# Mutating a minibinder against a phosphohydrolase

Phosphohydrolase target sequence: MKELNQKSKFNIPCNGNQKLKTQILRVTEDVELNTLLKMSNITAIDRLGYNDHGPTHIKIVANSALRILRLLTKKGIVPNIVKDYKDYKFQNEDAEIIVVLSAILHDIGHAVHRERHELLSAIFSEKIIDRLLDGLYKKEEKAIVKFETIHSIYSHEPNIRPTTLEGGIMKVADALDMEKGRARIPYQIGNVNIHSLSAMAIEKVEIFEGKERPVKIVIYMSNPAGIFQVDELLKQKVKTSGIAQFLIIEARLLKKGQGKILKSFKF

Starting binder sequence: DDDDEYGFSGWGHDLEDSANTRQFFRELIKNLDIEDIKLFLEEDEEFLKLYLKNNPDPDSEASKRFLRRLRIFIEELKKALEEAQ

A model of the two together, with the target as the first chain:
Amino acid sequence: MKELNQKSKFNIPCNGNQKLKTQILRVTEDVELNTLLKMSNITAIDRLGYNDHGPTHIKIVANSALRILRLLTKKGIVPNIVKDYKDYKFQNEDAEIIVVLSAILHDIGHAVHRERHELLSAIFSEKIIDRLLDGLYKKEEKAIVKFETIHSIYSHEPNIRPTTLEGGIMKVADALDMEKGRARIPYQIGNVNIHSLSAMAIEKVEIFEGKERPVKIVIYMSNPAGIFQVDELLKQKVKTSGIAQFLIIEARLLKKGQGKILKSFKF
Amino acid sequence: DDDDEYGFSGWGHDLEDSANTRQFFRELIKNLDIEDIKLFLEEDEEFLKLYLKNNPDPDSEASKRFLRRLRIFIEELKKALEEAQ
């Protein structure tokens, strides 16, 4: 049985966003949600031999999504929760709720099946979001935040184009969790697919404030096979995200054990 | 020009074309010392073996693209290693 470490908080920098702080506490304590995350790993890892889809994966995705959102809003890009709902008093902090909750919830459908898990996650999330948001929003605002979160969950399927900044951010952040440490368990038990093989070639993914565009993403590789994962898996999600124009993406091939850059590739 | 800057512009050339893929890897290999060539060949041959044995969907377009590109890279690594003796 995988235990959640008592110190295994999501370690999300809330930066004075009290609603976000409340969300993280409630997520940590929610029995049904945490059970679904455990079940998602049983299905994904133990039965099917895929990568981690549980607490560690969603922590990485949530932090990446929040980092990307904050870099975009720093540059004056307005999230859709603020832009589209002007009669309500939403702030950038409410977009933080949407991207973080959608990241936490986006894979819970794996508890039932990998096929169509995006749709299953969206369906299962409705009741969970209701209790996670309870008391934080008035009735109409709660419904808006809930279904914009569900939109982001639903739209993370590679072929579905999100219609919001938040949805695009979550989709890209999900694709960036490709470091090899997340593929070691499936690889060791002999179940090998594109995700587990290509992840063995990627050492690290970092998200920086960019110069020409607000966000710079650097993918560090130890084997050129990492190019296949970038081209096959990340490209489609970035292309369909609606936020590609805000991103610069580079891959860097490193000499094993030394960190020296052998070659850089700009996407 | 918009496609080049919209997402993955750095790969403006089609890597699905075997000749382009082979040329890309030849240029990469020229920048590698013999130890790197040996390492990548060992790692990628192991990847190929495990993928062929355990791939749940060998007929998918994604699997075909991956195998084609990986085989091209392995071929070019072997050629480079043979030339260096």
């Amino acid at each position: 049985m995988k235990e959640l470490n008592q110190k295994s908080k999501f370690n999300i920098p809330c930066n004075g966003n009290q609603k976000l702080k409340t969300q993280i506490l409630r997520v940590t304590e929610d029995v049904e949600l945490n059970t679904l995350l455990k079940m998602s790993n049983i299905t994904a890892i133990d039965r099917l031999g895929y990568n981690d889809h549980g607490p560690t994966h969603i922590k990485i995705v949530a932090n990446s999504a929040l980092r990307i959102l904050r870099l975009l809003t720093k540059k004056g890009i307005v999230p859709n929760i603020v832009k589209d709902y002007k009669d309500y008093k939403f702030q950038n902090e409410d977009a933080e709720i949407i991207v973080v909750l959608s990241a936490i919830l986006h894979d819970i459908g794996h508890a039932v099946h990998r096929e169509r898990h995006e749709l299953l996650s969206a369906i299962f999330s409705e009741k969970i979001i209701d209790r996670l948001l309870d008391g934080l929003y008035k009735k109409e605002e709660k419904a808006i935040v809930k279904f914009e979160t569900i939109h982001s969950i639903y739209s993370h399927e590679p072929n579905i184009r999100p219609t919001t900044l938040e949805g695009g951010i979550m989709k890209v952040a999900d694709a960036l969790d490709m470091e090899k440490g997340r593929a070691r368990i499936p690889y060791q038990i002999g179940n090998v697919n594109i995700h587990s093989l290509s992840a063995m070639a990627i050492e690290k993914v970092e998200i920086f404030e960019g110069k020409e565009r607000p966000v710079k993403i650097v993918i560090y590789m130890s084997n050129p096979a990492g190019i296949f994962q970038v081209d096959e898996l990340l490209k489609q999600k970035v292309k369909t995200s609606g936020i590609a124009q805000f991103l610069i993406i580079e891959a860097r091939l490193l000499k094993k054990g030394q960190g020296k850059i052998l070659k850089s590739f700009k996407f | 020009d918009d496609d080049d800057e919209y997402g993955f512009s750095g790969w403006g050339h089609d890597l699905e074309d075997s000749a382009n893929t082979r040329q890309f890897f030849r240029e990469l290999i020229k920048n590698l010392d013999i130890e790197d060539i040996k390492l990548f060949l060992e790692e990628d041959e192991e990847f190929l073996k495990l993928y062929l044995k355990n791939n749940p969907d060998p007929d998918s377009e994604a699997s075909k693209r991956f195998l084609r590109r990986l085989r091209i890279f392995i071929e070019e690594l072997k050629k480079a290693l043979e030339e260096a003796q």

All structures and outcomes here came from computation, with predictions standing in for measured affinities.

1. F40Y+N54Y was favored by the calculation over the starting design and became the incumbent. The binder's Tyr40 lay against target Asn223, Pro224 and Leu253, as phenylalanine had. Tyr54 gave up the asparagine's hydrogen bond to the backbone of target Gly190 but stayed against Gly190 and Val192. A ring may suit that nonpolar spot, although neither mutation was tested alone.

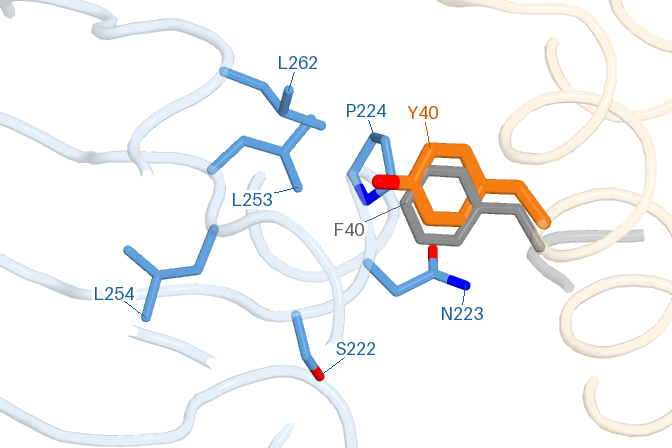
F40Y near target Asn223, Pro224 and Leu253, with the old side chain gray, the new one orange and target residues blue. Here and below, any dashes link polar atoms that lie close in one sampled model; some don't hold up in repeat predictions, and the text doesn't count them.

2. With D36E+F47Q+L50N, predicted affinity fell. The binder's Asp36 had formed a salt bridge with target Lys255, whereas the longer glutamate met Leu262 instead. Gln47 put a polar amide against target Leu197, and Asn50 replaced nonpolar contact with target Tyr187 by a hydrogen bond. That bond apparently could not make up for the other changes.

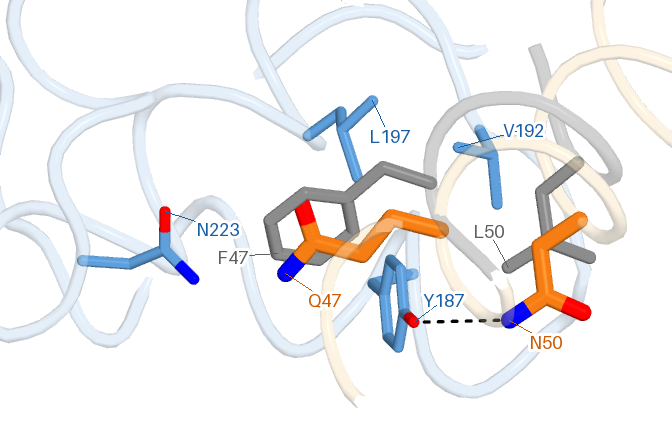
F47Q and L50N with target Tyr187, Val192 and Leu197.

3. W11E+Y40L+Y51A+R69E was strongly disfavored by the calculation. No reliable binding arrangement emerged. In the incumbent, Trp11 had covered target Val230, Lys235 and Phe267 and hydrogen-bonded to Asp231, while Tyr51 had rested on target Asn193, Ile194 and Leu197. The mutant removed both rings along with that of Tyr40, and reversed the charge of Arg69, a salt-bridge partner of target Asp231. Any of these losses could have mattered.

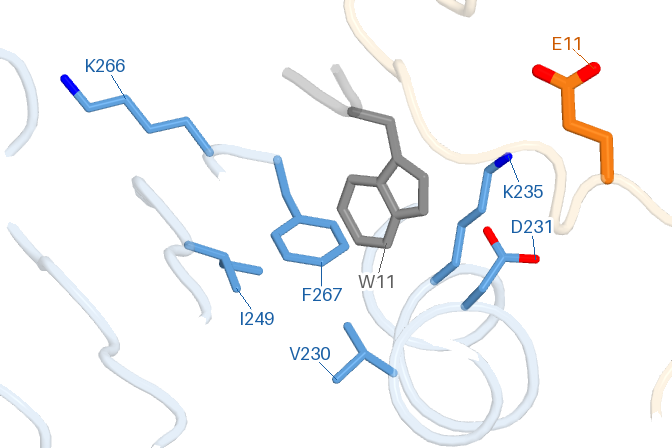
W11E near target Val230, Asp231 and Phe267, with the mutant laid onto the incumbent's pose.

4. Predicted affinity fell for G10K+W11Q+F25Y. Neither Lys10 nor Gln11 held a lasting contact with the target, and binder Leu15 left target Asp231. Tyr25 still met target Phe228, and binder Tyr6 reached target Ala244. The likeliest cost was the tryptophan, whose broad, mostly nonpolar ring glutamine cannot imitate.

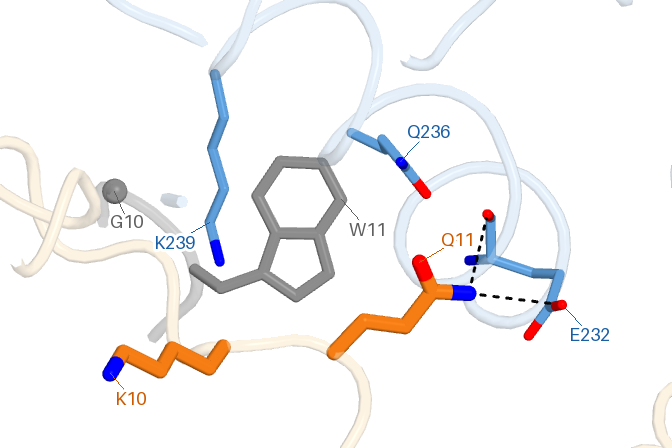
W11Q and G10K with target Glu232, Gln236 and Lys239, with the old binder laid onto the new pose.

5. The calculation strongly disfavored D3G+D33E+Y40K. The complex could not be modelled with confidence. The binder's Asp3 and Asp33 had formed salt bridges with target Lys239 and Lys255, respectively, and glycine could not retain such a pairing. Lys40 put a positive charge where a ring had covered target Pro224 and Leu253, plausibly a poor match for those nonpolar residues.

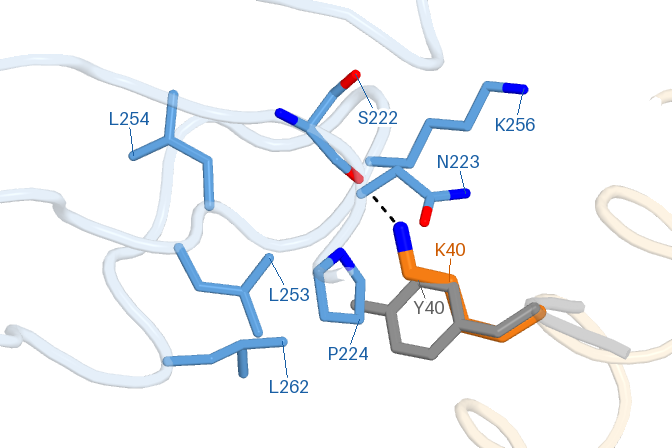
Y40K near target Asn223, Pro224 and Leu253.

6. F8I+H13V+S18P+Y51F raised predicted affinity, and this mutant became the incumbent. Binder Phe51 kept target Asn193 and Ile194 and exchanged Leu197 for Val192, suggesting that the hydroxyl was dispensable. Phe8 had contacted target Val238 and Lys239, while Ile8 only grazed Ser264 and Phe265. Binder positions 13 and 18 made no persistent target contact before or after. The contacts did not clearly explain the gain.

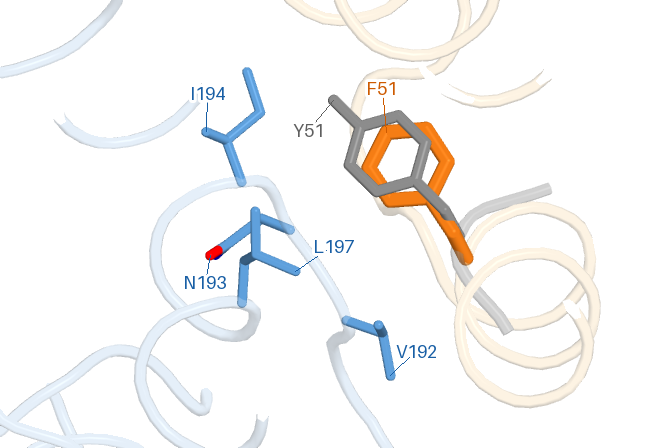
Y51F with target Val192, Asn193, Ile194 and Leu197.

7. For G10W+F47I+L50I+N55M, predicted affinity fell sharply. Binder Phe47 had spanned target Val192, Ser196, Leu197 and Met200, but Ile47 reached only Leu197, and Phe51 lost target Asn193. Met55 merely brushed target Val192. Trp10 did settle against target Ile227, Val230, Asp231 and Phe267, and Ile50 against Tyr187 and Val192. These additions may have been outweighed by losing the ring at 47.

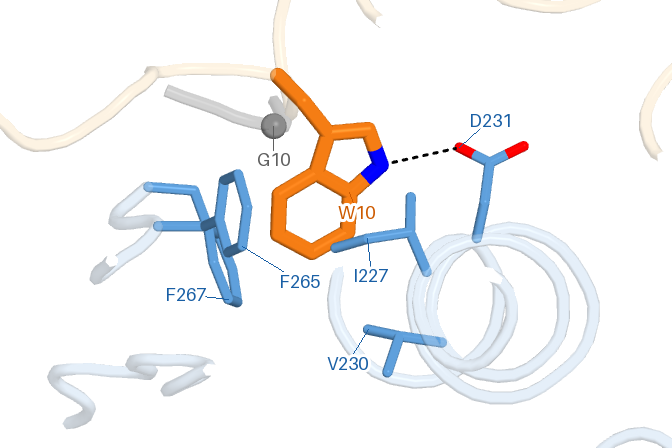
G10W with target Ile227, Val230, Asp231 and Phe267.

8. W11R+L39W was heavily disfavored by the calculation. Binder Trp39 lay against target Lys256 just as leucine had, but Arg11 found no stable partner in place of the tryptophan's contacts with target Lys235 and Phe267. With the glutamate and glutamine mutants, this suggested that position 11 needed a large ring more than a charge or a polar group.

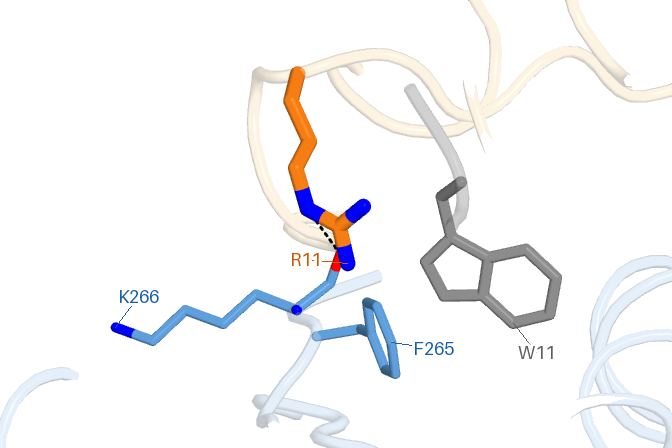
W11R near target Phe265 and Lys266, with the old binder laid onto the new pose.

9. I8T+D33E left predicted affinity about the same, and the incumbent stayed. Thr8 lost the isoleucine's marginal target contacts, while Glu33 preserved the salt bridge to target Lys255. Binder Trp11 traded target Lys235 for Ile227, Val230 and a hydrogen bond to Asp231. Either acid seemed acceptable at 33, making D33E an unlikely cause of the drop in mutant 5.

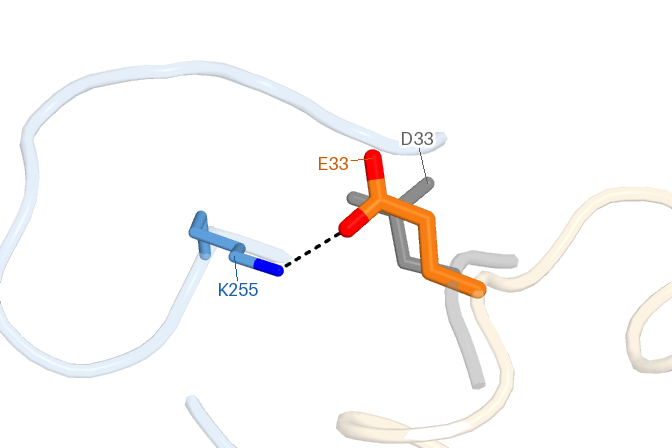
D33E with target Lys255.

10. A large fall in predicted affinity followed G10D+L28F+Y54W+L70A. Binder Phe28 added target Met221, Leu253 and Lys263 to the leucine's partners, Pro224 and Phe265, while Asp10 stayed peripheral. However, Ala70 scarcely reached target Phe228, and Trp54 lost the tyrosine's contacts with target Ile189 and Asn191 and its backbone hydrogen bond to Val192. Binder Phe47 also left target Met200. Extra bulk at 28 apparently did not compensate for the weakened packing elsewhere.

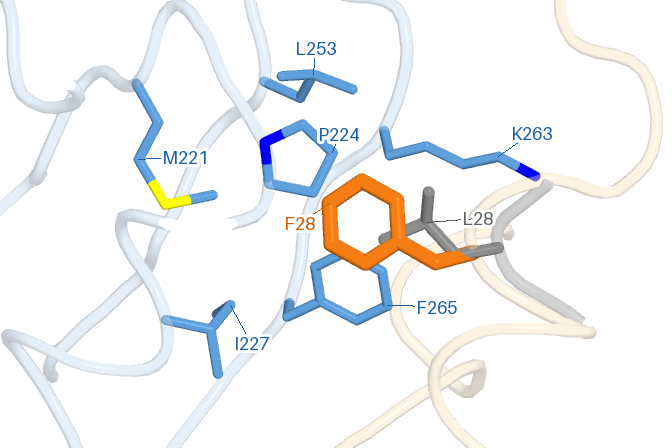
L28F with target Met221, Pro224, Leu253 and Phe265.

11. L28V+D44Q+F73L also lowered predicted affinity greatly. Each new binder side chain kept its predecessor's partners: Val28 met target Pro224 and Phe265, Gln44 hydrogen-bonded to Asn223, and Leu73 touched Pro224. Elsewhere, binder Glu43 lost its hydrogen bond to target Asn223 and Phe47 lost Met200, while Glu27 and Lys30 gained backbone hydrogen bonds with target Lys263. These shifts did not readily account for so large a fall.

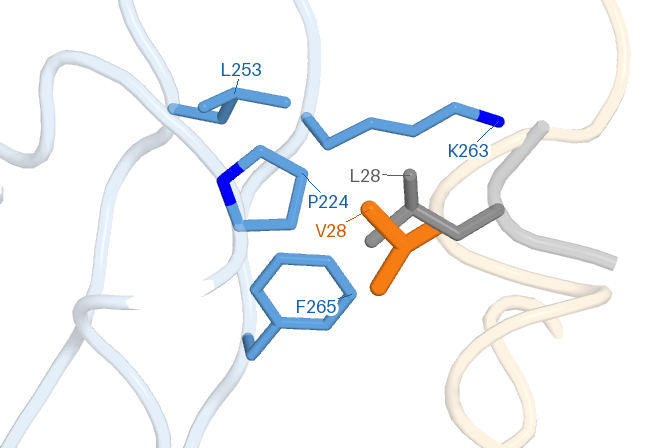
L28V with target Pro224, Leu253 and Phe265.

12. The calculation weighed heavily against Y40L+F66R. Binder Leu40 no longer reached target Leu253. Phe66 had nestled among target Ile194, Leu197 and Phe228, whereas Arg66 only skimmed Gln229. The binder moved, bringing Leu15 and Thr21 onto target Phe228 and breaking the hydrogen bond between Glu43 and target Asn223. A charged side chain probably suited this hydrophobic patch poorly, though the smaller residue at 40 may have shared the blame.

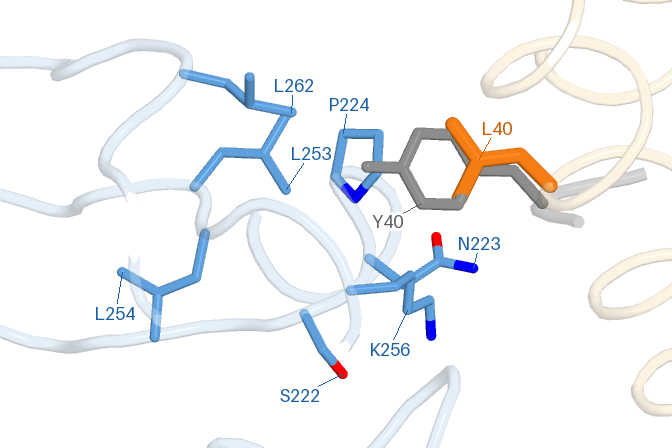
Y40L with target Asn223, Pro224 and Leu253.

13. D33Q+L50Y+L70M made little difference to predicted affinity and was not carried forward. Neutral Gln33 lost the salt bridge to target Lys255. Binder Tyr50 rested against target Tyr187 where leucine had only grazed Val192, and Met70 maintained contact with target Phe228. Either these changes were minor or their effects cancelled.

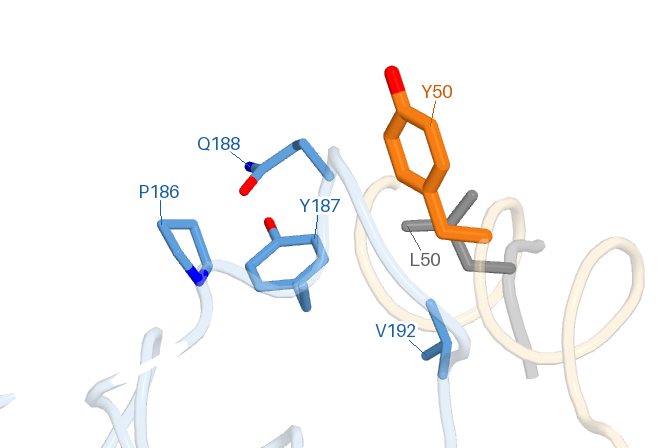
L50Y with target Tyr187 and Val192.

14. Predicted affinity fell with L15R+F24L. Binder Leu15 had touched target Asp231; arginine formed a salt bridge with it and also reached Ile227 and Phe267. Leu24, meanwhile, kept target Phe265 but lost the phenylalanine's contact with Ile227. The smaller side chain at 24, or the cost of partly burying a charge at 15, may have outweighed the new bridge.

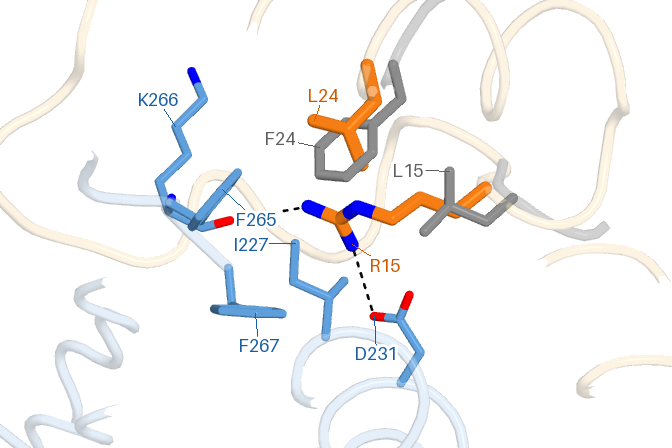
L15R and F24L with target Ile227, Asp231, Phe265 and Phe267.

15. L50N+A62K+L70Y was favored by the calculation and became the incumbent. Binder Ala62 had hardly reached the target, but Lys62 was long enough to lie along target Glu232 and form a salt bridge. Tyr70 offered target Phe228 an aromatic partner in place of leucine, and Asn50 rested on Val192. Binder Trp11 exchanged target Lys235 for Ile227, Val230 and Phe265. The charge pair and the ring were both plausible contributors, but neither was isolated.

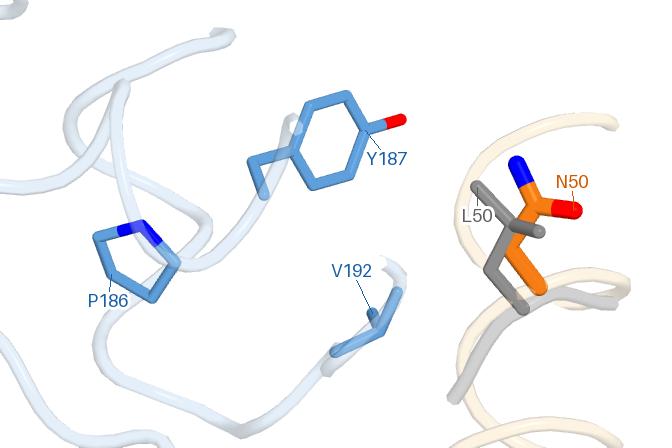
L50N with target Pro186, Tyr187 and Val192.

16. F25M+L28V+Y70L was disfavored by the calculation. Binder Phe25 had bridged target Pro224, Ile227 and Phe228, whereas Met25 retained only Pro224. Val28 and Leu70 kept their predecessors' partners, but the binder was repositioned, and Trp11 slid from target Ile227, Val230 and Phe265 to Lys235 and Val238. Removing the rings beside target Phe228 probably loosened the fit.

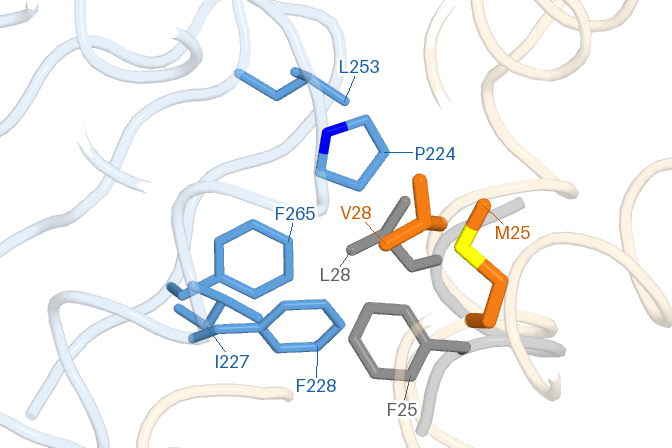
L28V and F25M with target Pro224, Ile227, Phe228 and Phe265.

17. With L28V+L39E, predicted affinity was essentially unchanged, and the incumbent remained. Binder Val28 still met target Pro224 and Phe265, and Glu39 lay against target Lys256 as leucine had, without forming a salt bridge. Valine thus appeared tolerable at 28, pointing to the accompanying mutations as likelier causes of the losses in mutants 11 and 16.

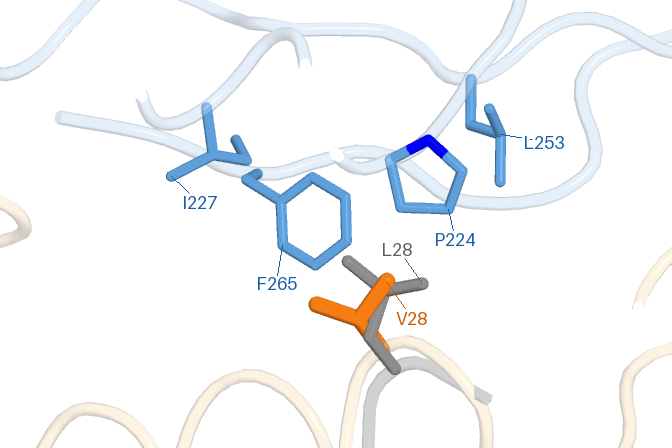
L28V with target Pro224, Ile227 and Phe265.

The best design was mutant 15, which carried F8I+H13V+S18P+F40Y+L50N+Y51F+N54Y+A62K+L70Y. Its interface was confidently modelled, and its predicted affinity was far above that of the start.

Final binder sequence: DDDDEYGISGWGVDLEDPANTRQFFRELIKNLDIEDIKLYLEEDEEFLKNFLKYNPDPDSEKSKRFLRRYRIFIEELKKALEEAQ

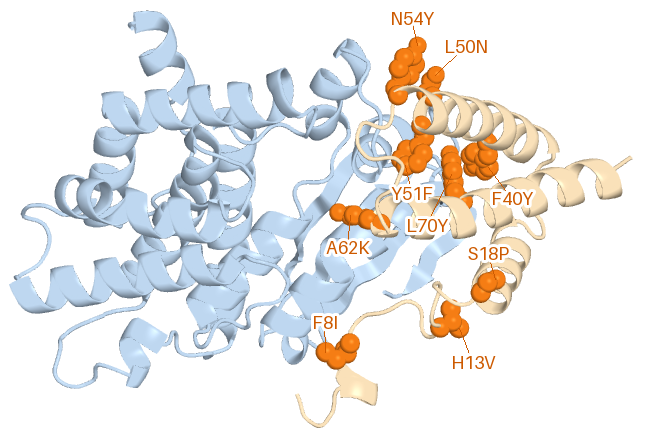
The final complex, with the target pale blue, the binder pale orange and side chains that differ from the start shown as orange spheres.

Because mutations always came in groups, the preferences at single positions remain inferences. The predictions chiefly favored aromatic coverage of the target's nonpolar surface. Binder Trp11 covered target Ile227, Val230, Phe265 and Phe267 and hydrogen-bonded to Asp231. Phe24, Phe25, Tyr70 and Phe73 lined the target surface around Pro224, Ile227 and Phe228, and Tyr40 covered target Asn223, Pro224 and Leu253. Phe47, Phe51, Tyr54 and Phe66 occupied the target patch formed by Val192, Ile194, Leu197 and Met200.

Around this core, the favored design placed complementary polar groups: acids at binder 33 and 36 for target Lys255, acids at 43 and 44 hydrogen-bonding to Asn223, Arg69 for Asp231, and Lys62 for Glu232. Binder positions 8, 33, 39 and 50 appeared forgiving, and 28 accepted leucine or valine. The predictions argued against putting small, polar or charged side chains in place of the rings, especially at 11, 40, 47 and 66, even when the mutant gained contacts elsewhere.